# Tuning a minibinder against an Fe-S cluster protector protein

The target, an Fe-S cluster protector protein from the Terrabacteria group (possibly one domain of it): MATIVCNRCHRRRKPLAEPPAGGDLGKAIVEHVCPACWDEWREMSARLINHYGLNLGLPDHRRELRRAMKEFLGLEE

The starting binder, 71 residues long: NIVARYIKDILQRYGFLEKNLPKKRAKRYWKKVKKLIKKAKKEPKAHIKELRELIAILNQEAMEADLKNLQ

Co-folded model of the target and the binder:
């Protein structure tokens, strides 16, 4: 099975089996983020939601969380 | 009133999920939401933890639905 070099942990790993997002973002995540680092983001996202009281029914809050995800995973630009 | 705030929080998150999940899954969440709201209106203090837990579940579902629906 093909491997990737993860943007966050910098190790050669198997990619995620399925893209966790649609479009170009999902492709970028599969290509650059290993499953362990994706799990770390999921754990961090829960902490951010709780700490900042995010309401993901609101588009501005979803946009901010996506921005934090890209920063955390090294997917900006 | 904390219970009323939590009920509002649940409904805001469910509103997004109703539009962004498959209809069968959205209906399954609606059944859970409706049942808990009825319980919480009858016995407000007894269900505060359940309300918070459902809010967390719906937030996680909203995050995943948001990502999956990107073009």
């Amino acid at each position: 099975m093909a491997t990737i070099v993860c943007n966050r942990c910098h190790r050669r790993r198997k990619p995620l089996a399925e893209p966790p997002a649609g479009g170009d973002l999902g492709k970028a995540i599969v290509e650059h983020v290993c499953p362990a680092c994706w799990d770390e983001w999921r754990e961090m996202s829960a902490r951010l939601i709780n700490h900042y009281g995010l309401n993901l029914g609101l588009p501005d809050h979803r946009r901010e969380l996506r921005r934090a995800m890209k920063e955390f995973l090294g997917l900006e630009e | 009133n904390i219970v009323a705030r939590y009920i509002k929080d649940i409904l805001q998150r469910y509103g997004f999920l109703e539009k962004n999940l498959p209809k069968k899954r959205a209906k399954r969440y609606w059944k859970k939401v409706k049942k808990l709201i009825k319980k919480a209106k009858k016995e407000p203090k007894a269900h505060i933890k359940e309300l918070r837990e459902l809010i967390a579940i719906l937030n996680q579902e909203a995050m995943e639905a948001d990502l999956k629906n990107l073009q």

The site combines target helices bearing Trp38, Arg42, Ile49, Arg62, Leu65, Arg66 and Met69 with two loops, Pro20–Gly23 and Gly53–Leu58. The binder lays its third helix across this surface, while its first helix reaches target Asn55 and Arg62.

Every structure and binding outcome here is a computed prediction, with no experimental measurement behind it. Each step makes one or more swaps in the best design so far.

## 1. Leu67Lys

Would Leu67Lys be worth keeping? No, predicted binding declines sharply. Binder Leu67, in the third helix, nestles among target Ala21, Trp38, Arg66 and Met69. Lysine yields no reliable pose, probably because this largely greasy pocket poorly accommodates a charge.

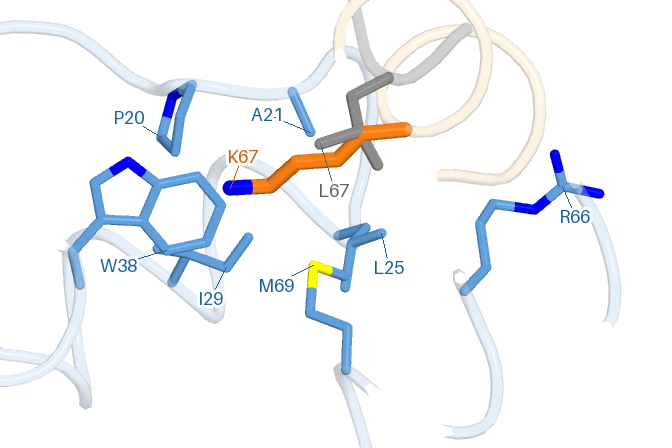
Leu67Lys near target Ala21, Trp38 and Met69, with the old side chain gray, the new one orange and target residues blue. Dashes in these pictures mark polar contacts in a single prediction; a bond that most other predictions lack is treated as absent in the text.

## 2. Gln12Leu, Leu67Phe, Leu70Ile

Is this variant better, worse or the same for binding? Far worse, by prediction, with no dependable pose. Leucine cannot reproduce binder Gln12's hydrogen bond to target Asn55, phenylalanine may crowd the Trp38 pocket, and isoleucine reshapes a contact with target Gly22, Leu25 and Arg66. Any could be responsible.

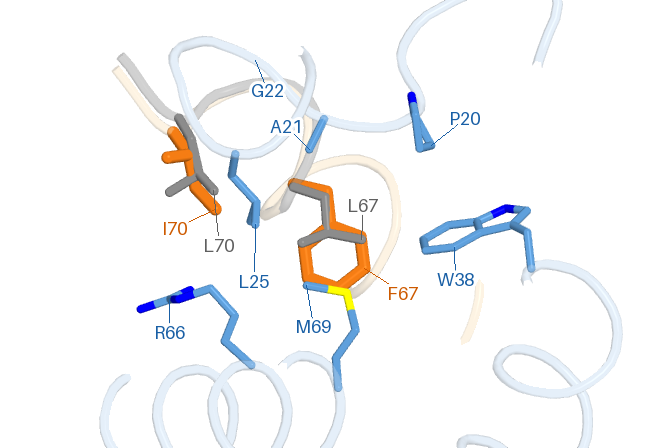
Leu67Phe and Leu70Ile near target Leu25, Trp38 and Arg66.

## 3. Asn59Leu

True or false: Asn59Leu changes binding very little? False; modelled binding deteriorates greatly. Binder Asn59, in the third helix, hydrogen-bonds to the backbone of target Leu54 and Leu56. Leucine is similar in size but lacks the amide, which may explain why no clear pose emerges.

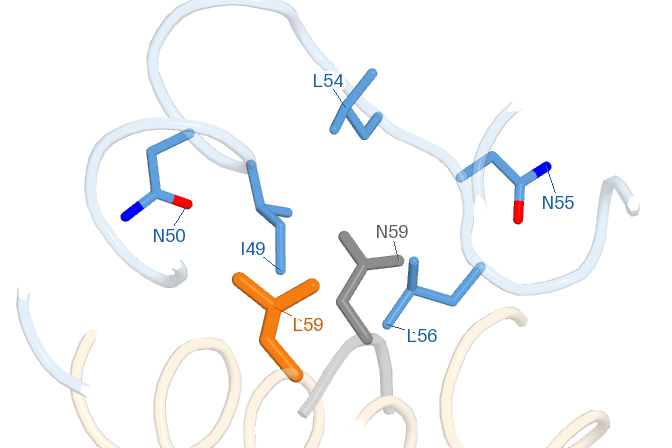
Asn59Leu beside target Ile49, Leu54 and Leu56.

## 4. Asn1Ser, Gln12Glu, Gln60Arg

Would this variant be preferred over the best design so far? Yes, it is predicted to bind better, and all three swaps carry forward. Binder Gln60 only grazes target Arg42 and Ser45, whereas arginine hydrogen-bonds to the Arg42 backbone, perhaps outweighing the nearby like charge. Binder Glu12 keeps the bond to target Asn55, and position 1 makes no lasting contact. No swap can be credited alone.

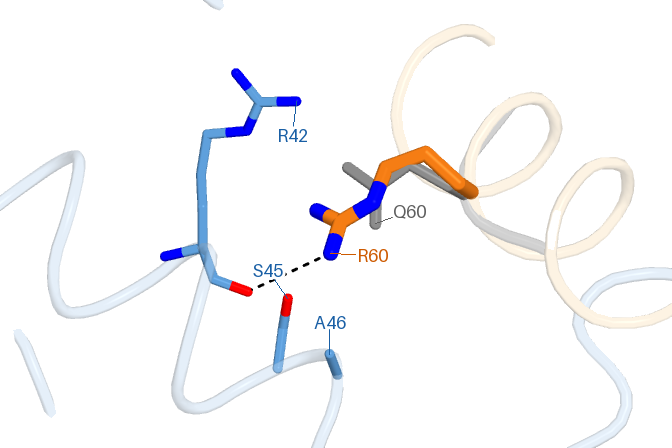
Gln60Arg beside target Arg42, Ser45 and Ala46.

## 5. Asp9Lys, Arg25Lys, Leu36Val

How would binding shift with these swaps? It is predicted to strengthen, so all three stay. Binder Lys9 gives the first helix a new hydrogen bond to target Asn50, while second-helix positions 25 and 36 remain off the interface. Binder Asn59 gains contact with target Ala46, and binder Arg13 loses its hydrogen bonds. Lys9 is a plausible contributor, though untested alone.

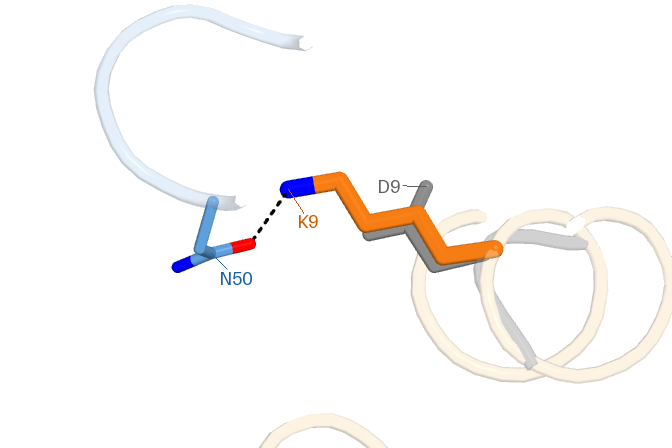
Asp9Lys beside target Asn50.

## 6. Ala62Ile, Glu64Tyr, Lys68Ser

Would these third-helix swaps be worth adopting? No, computed binding falls steeply, and the binder's placement becomes uncertain. Tyrosine cannot keep binder Glu64's salt bridge to target Arg42, and isoleucine adds bulk near target Leu56. Either may matter more than losing binder Lys68's glancing loop contact.

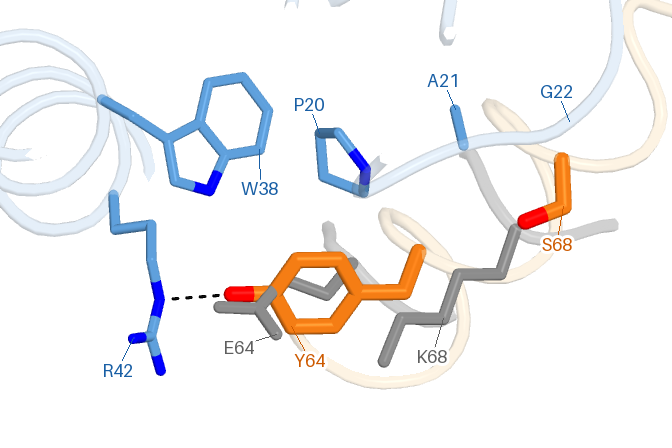
Glu64Tyr and Lys68Ser near target Pro20, Trp38 and Arg42.

## 7. Glu64Asp

Is Glu64Asp better, worse or the same? Much worse in the prediction. Aspartate retains the salt bridge to target Arg42 but no longer lies against it, and binder Lys9 and Asn59 lose their bonds to target Asn50 and Ala46. Glutamate's extra reach seems to matter beyond its charge.

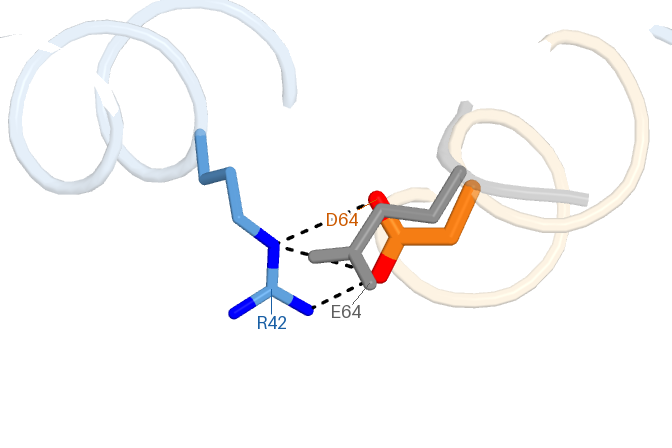
Glu64Asp beside target Arg42.

## 8. Glu64His, Lys68Met, Leu70Ile

Is it true that these swaps hardly affect binding? No; predicted binding deteriorates severely, leaving no trustworthy pose. Histidine removes the negative charge facing target Arg42, a likely cost. The changes near target Pro20 and Arg66 may add to it.

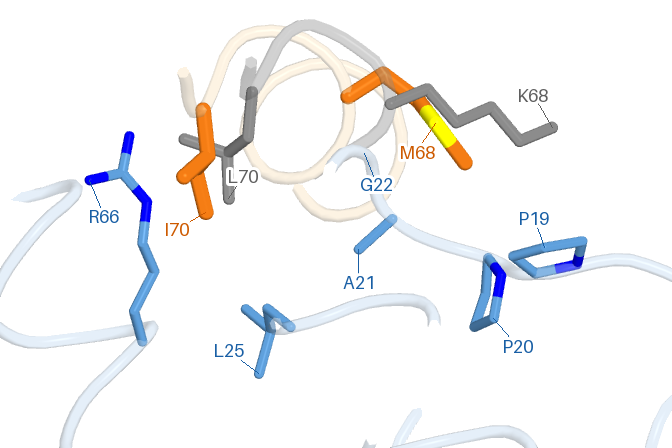
Leu70Ile and Lys68Met near target Pro20, Leu25 and Arg66.

## 9. Phe16Gln, Arg60Tyr, Met63Ile

Would this trio be preferred? No, the best design so far is expected to bind far better. There, binder Met63 reaches among target Trp38, Trp41 and Leu65, binder Arg60 pairs with target Glu43, and binder Phe16 covers target Leu56, Gly57 and Arg62. The variant may disturb all three patches, but its pose is too uncertain to tell.

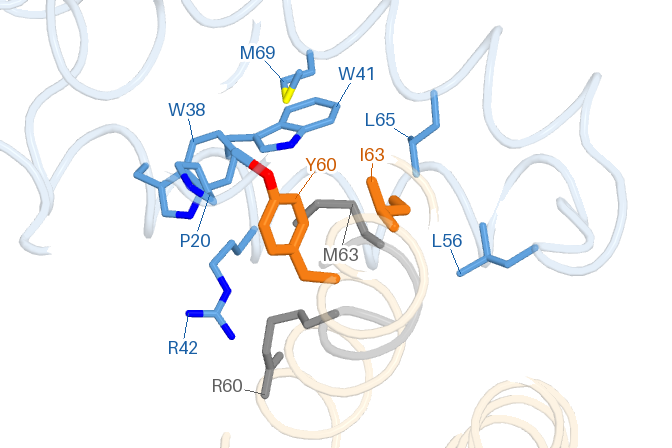
Arg60Tyr and Met63Ile near target Trp38, Trp41, Arg42 and Leu65.

## 10. Ala62Phe

How would binding respond to Ala62Phe? It is predicted to weaken drastically, with no settled pose. Binder Ala62 only brushes target Leu56, but a light contact need not mean spare room. An aromatic ring probably does not fit.

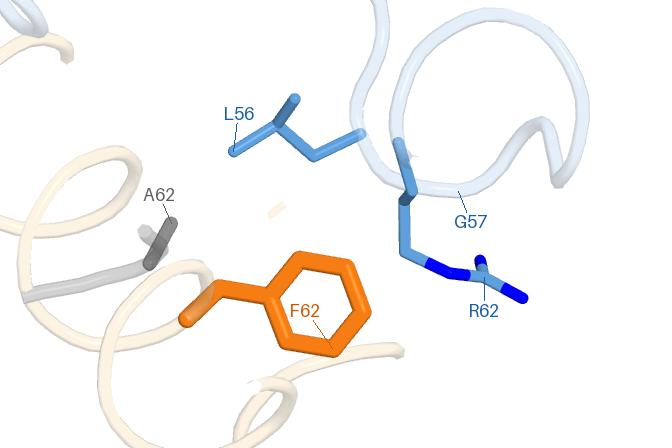
Ala62Phe beside target Leu56, Gly57 and Arg62.

## 11. Asn59Ser, Glu64Met, Leu67Met

Would these swaps be worth keeping? No, modelled binding drops heavily, and no convincing complex forms. Serine shortens the side chain bonded to target Ala46, while the methionines remove the charge facing target Arg42 and alter the fit against Trp38. Their effects cannot be separated.

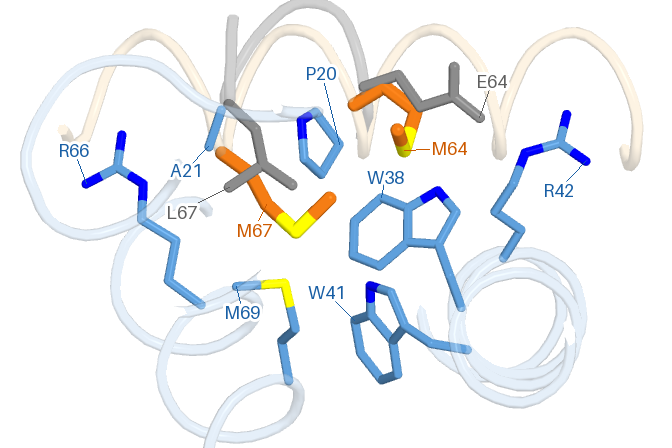
Leu67Met and Glu64Met near target Trp38, Arg42 and Met69.

## 12. Asn59Phe

Does Asn59Phe bind better, worse or the same? Far worse, as computed, without a reliable pose. Binder Asn59 here sits against target Ala46 and Ile49, bonding to the Ala46 backbone. Like leucine, phenylalanine cannot supply that bond, and its bulk may compound the loss.

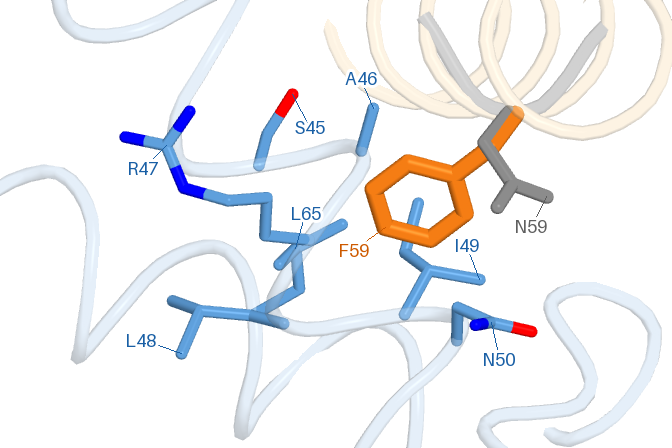
Asn59Phe beside target Ala46, Ile49 and Asn50.

## 13. Phe16Val, Asn59Met, Met63Val

True or false: these swaps leave binding much as it is? False; predicted binding worsens greatly. Binder Met59 touches target Ala46, Ile49 and Leu56 but makes no backbone bond. Binder Val63 loses target Trp38 and Trp41, and binder Val16 loses target Arg62. All three contact target Leu56, which apparently does not compensate.

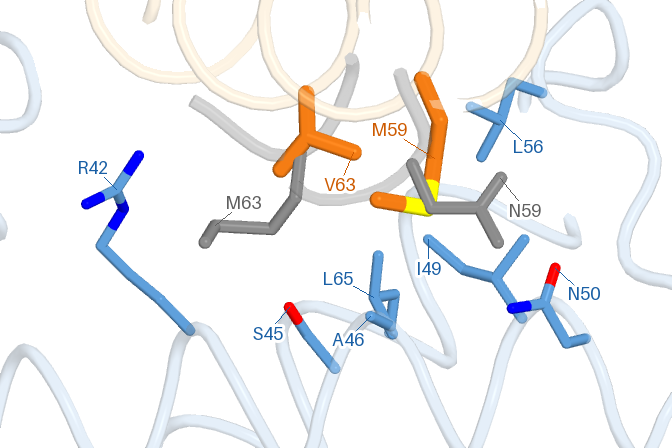
Met63Val and Asn59Met near target Ile49, Leu56 and Leu65.

## 14. Leu67Trp, Leu70Ser, Gln71Ser

Would this variant be the better choice? No, the best design so far is predicted to bind much more strongly. Tryptophan may overfill the pocket at target Trp38 and Met69, while the serines trim the binder's tail near target Arg66 and Gly23. With no clear pose, the cause stays open.

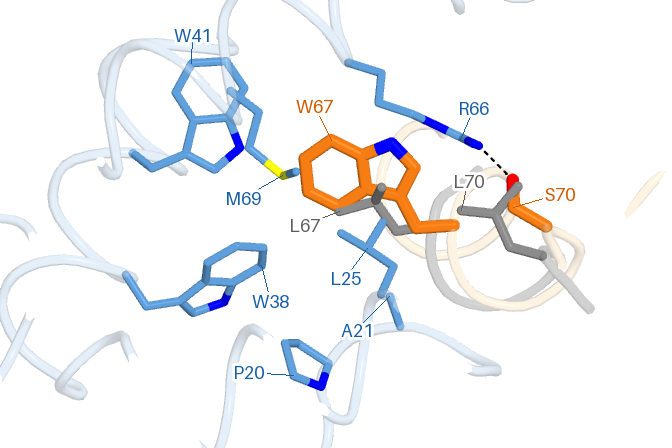
Leu67Trp and Leu70Ser near target Trp38, Arg66 and Met69.

## 15. Leu70Ser

How would binding shift with Leu70Ser alone? It is expected to weaken sharply. Binder Leu70 rests against target Arg66, which serine scarcely reaches. Although binder Lys68 gains contact with target Pro20, the tail seems to need leucine's nonpolar bulk.

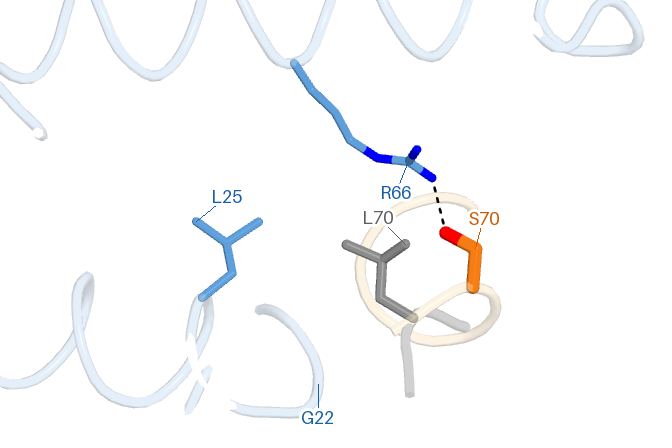
Leu70Ser beside target Gly22, Leu25 and Arg66.

## 16. Ala62Thr

Would Ala62Thr be worth adopting? No, predicted binding declines steeply. Threonine makes fuller contact with target Leu56, and binder Lys68 gains target Pro20, so the contacts do not explain the loss. Crowding or threonine's poorer fit in helices may contribute.

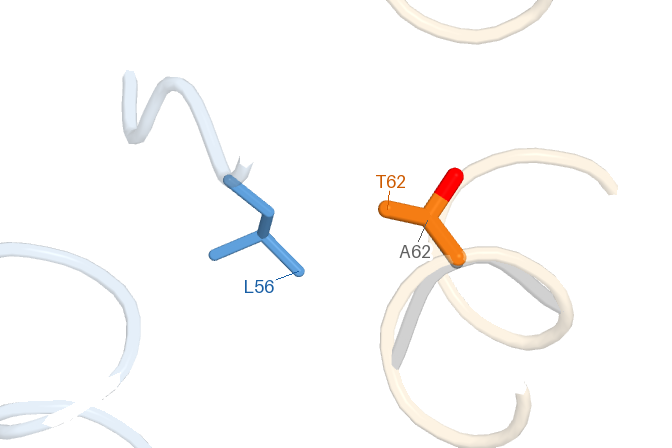
Ala62Thr beside target Leu56.

## 17. Arg13Ile

Is Arg13Ile better, worse or the same? Far better, by prediction, and it is kept. In the first helix, arginine only skims target Ile49 and Leu54, and isoleucine just as lightly meets Asn55, Leu56 and Gly57. The benefit may be indirect. Binder Lys9 trades target Asn50 for a backbone bond to Gly53 and contact with Asn55, while binder Asn59 regains the target Leu54 backbone. This suggests better seating on the loop, although binder Phe16 loses target Leu56 and Gly57.

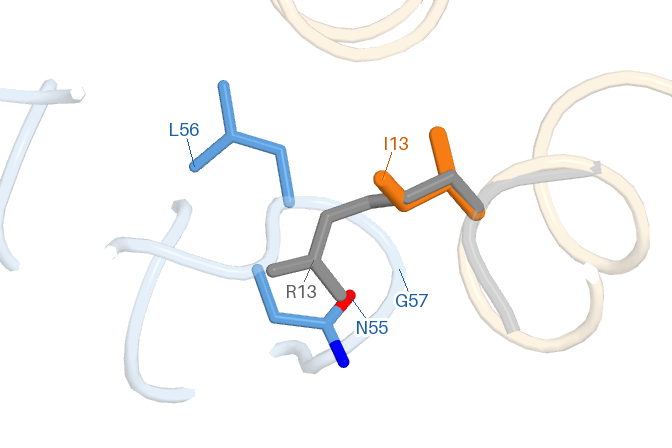
Arg13Ile beside target Asn55, Leu56 and Gly57.

## 18. Phe16Val

Is it true that Phe16Val makes little difference? No; computed binding deteriorates. The binder's ring lies against target Arg62, whereas valine touches Gly57 instead. Binder Ala62 and Leu67 also lose target Leu56 and Trp38, respectively. An aromatic face probably suits the arginine better.

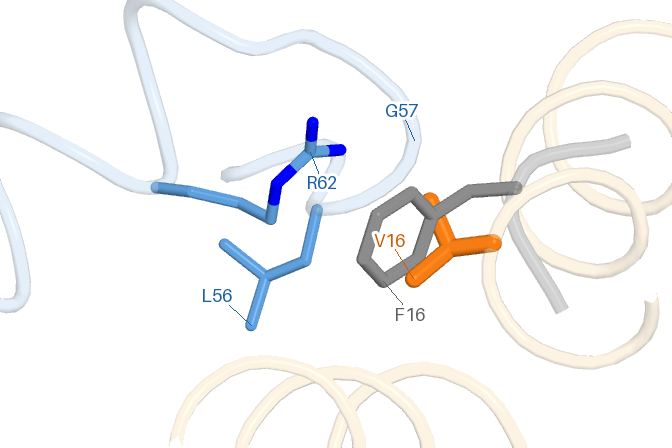
Phe16Val beside target Leu56, Gly57 and Arg62.

## 19. Phe16Ile, Leu67Tyr, Leu70Gln

Would this variant be preferred? No, the best design so far has far stronger predicted binding. The swaps remove the ring at target Arg62, bring a larger, hydroxyl-bearing group to the Trp38 pocket and make the tail polar near target Leu25. Each could hurt, and no dependable pose distinguishes them.

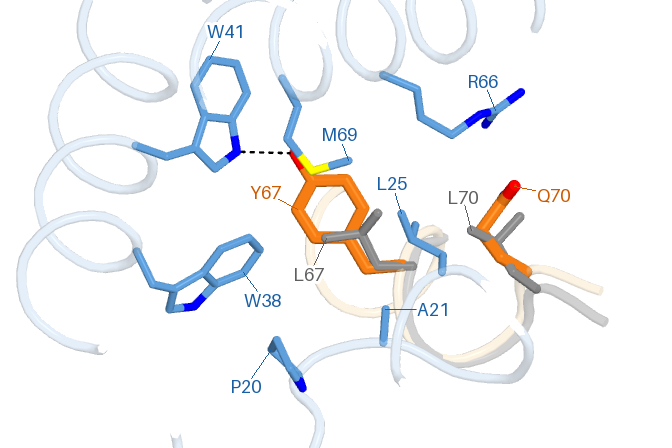
Leu67Tyr and Leu70Gln near target Leu25, Trp38 and Arg66.

## What this target wants

The best design overall comes from step 17: SIVARYIKKILEIYGFLEKNLPKKKAKRYWKKVKKVIKKAKKEPKAHIKELRELIAILNREAMEADLKNLQ

It carries Asn1Ser, Asp9Lys, Gln12Glu, Arg13Ile, Arg25Lys, Leu36Val and Gln60Arg. It is predicted to bind far better than the start, through a confidently modelled interface.

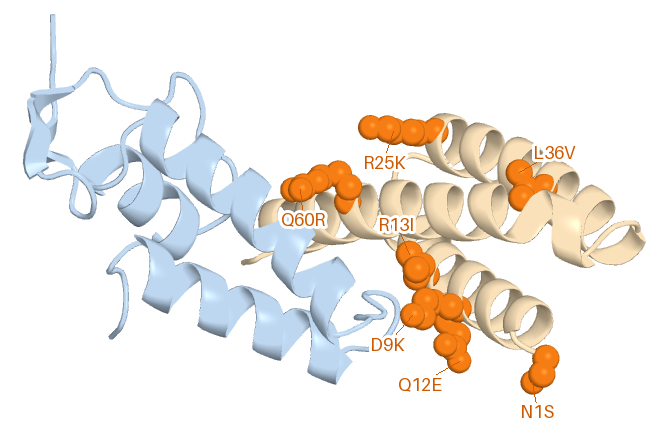
The final complex, with the target pale blue, the binder pale orange and side chains that differ from the start as orange spheres.

The predictions favor preserving the core contacts of the binder's third helix and tail: Asn59 for hydrogen bonds to the target backbone, a small Ala62, a full-length acidic Glu64 for target Arg42, and leucines at 67 and 70 for the patch around target Trp38, Leu25 and Arg66. Binder Met63 also looks useful, though it is only changed alongside other positions. Binder Asp66 pairs with target Arg62 and Arg66 but is never varied.

On the binder's first helix, they favor an aromatic Phe16 and isoleucine over arginine at 13. Hydrogen-bonding side chains at binder positions 9, 12 and 60 are favored as parts of combined swaps.

They disfavor nonpolar residues at binder position 59, added bulk at 62, a shorter acid at 64, a positive charge at 67 and a small polar residue at 70. Variants with aromatic rings at 67 or without the acid at 64 also fare poorly, though always together with other swaps.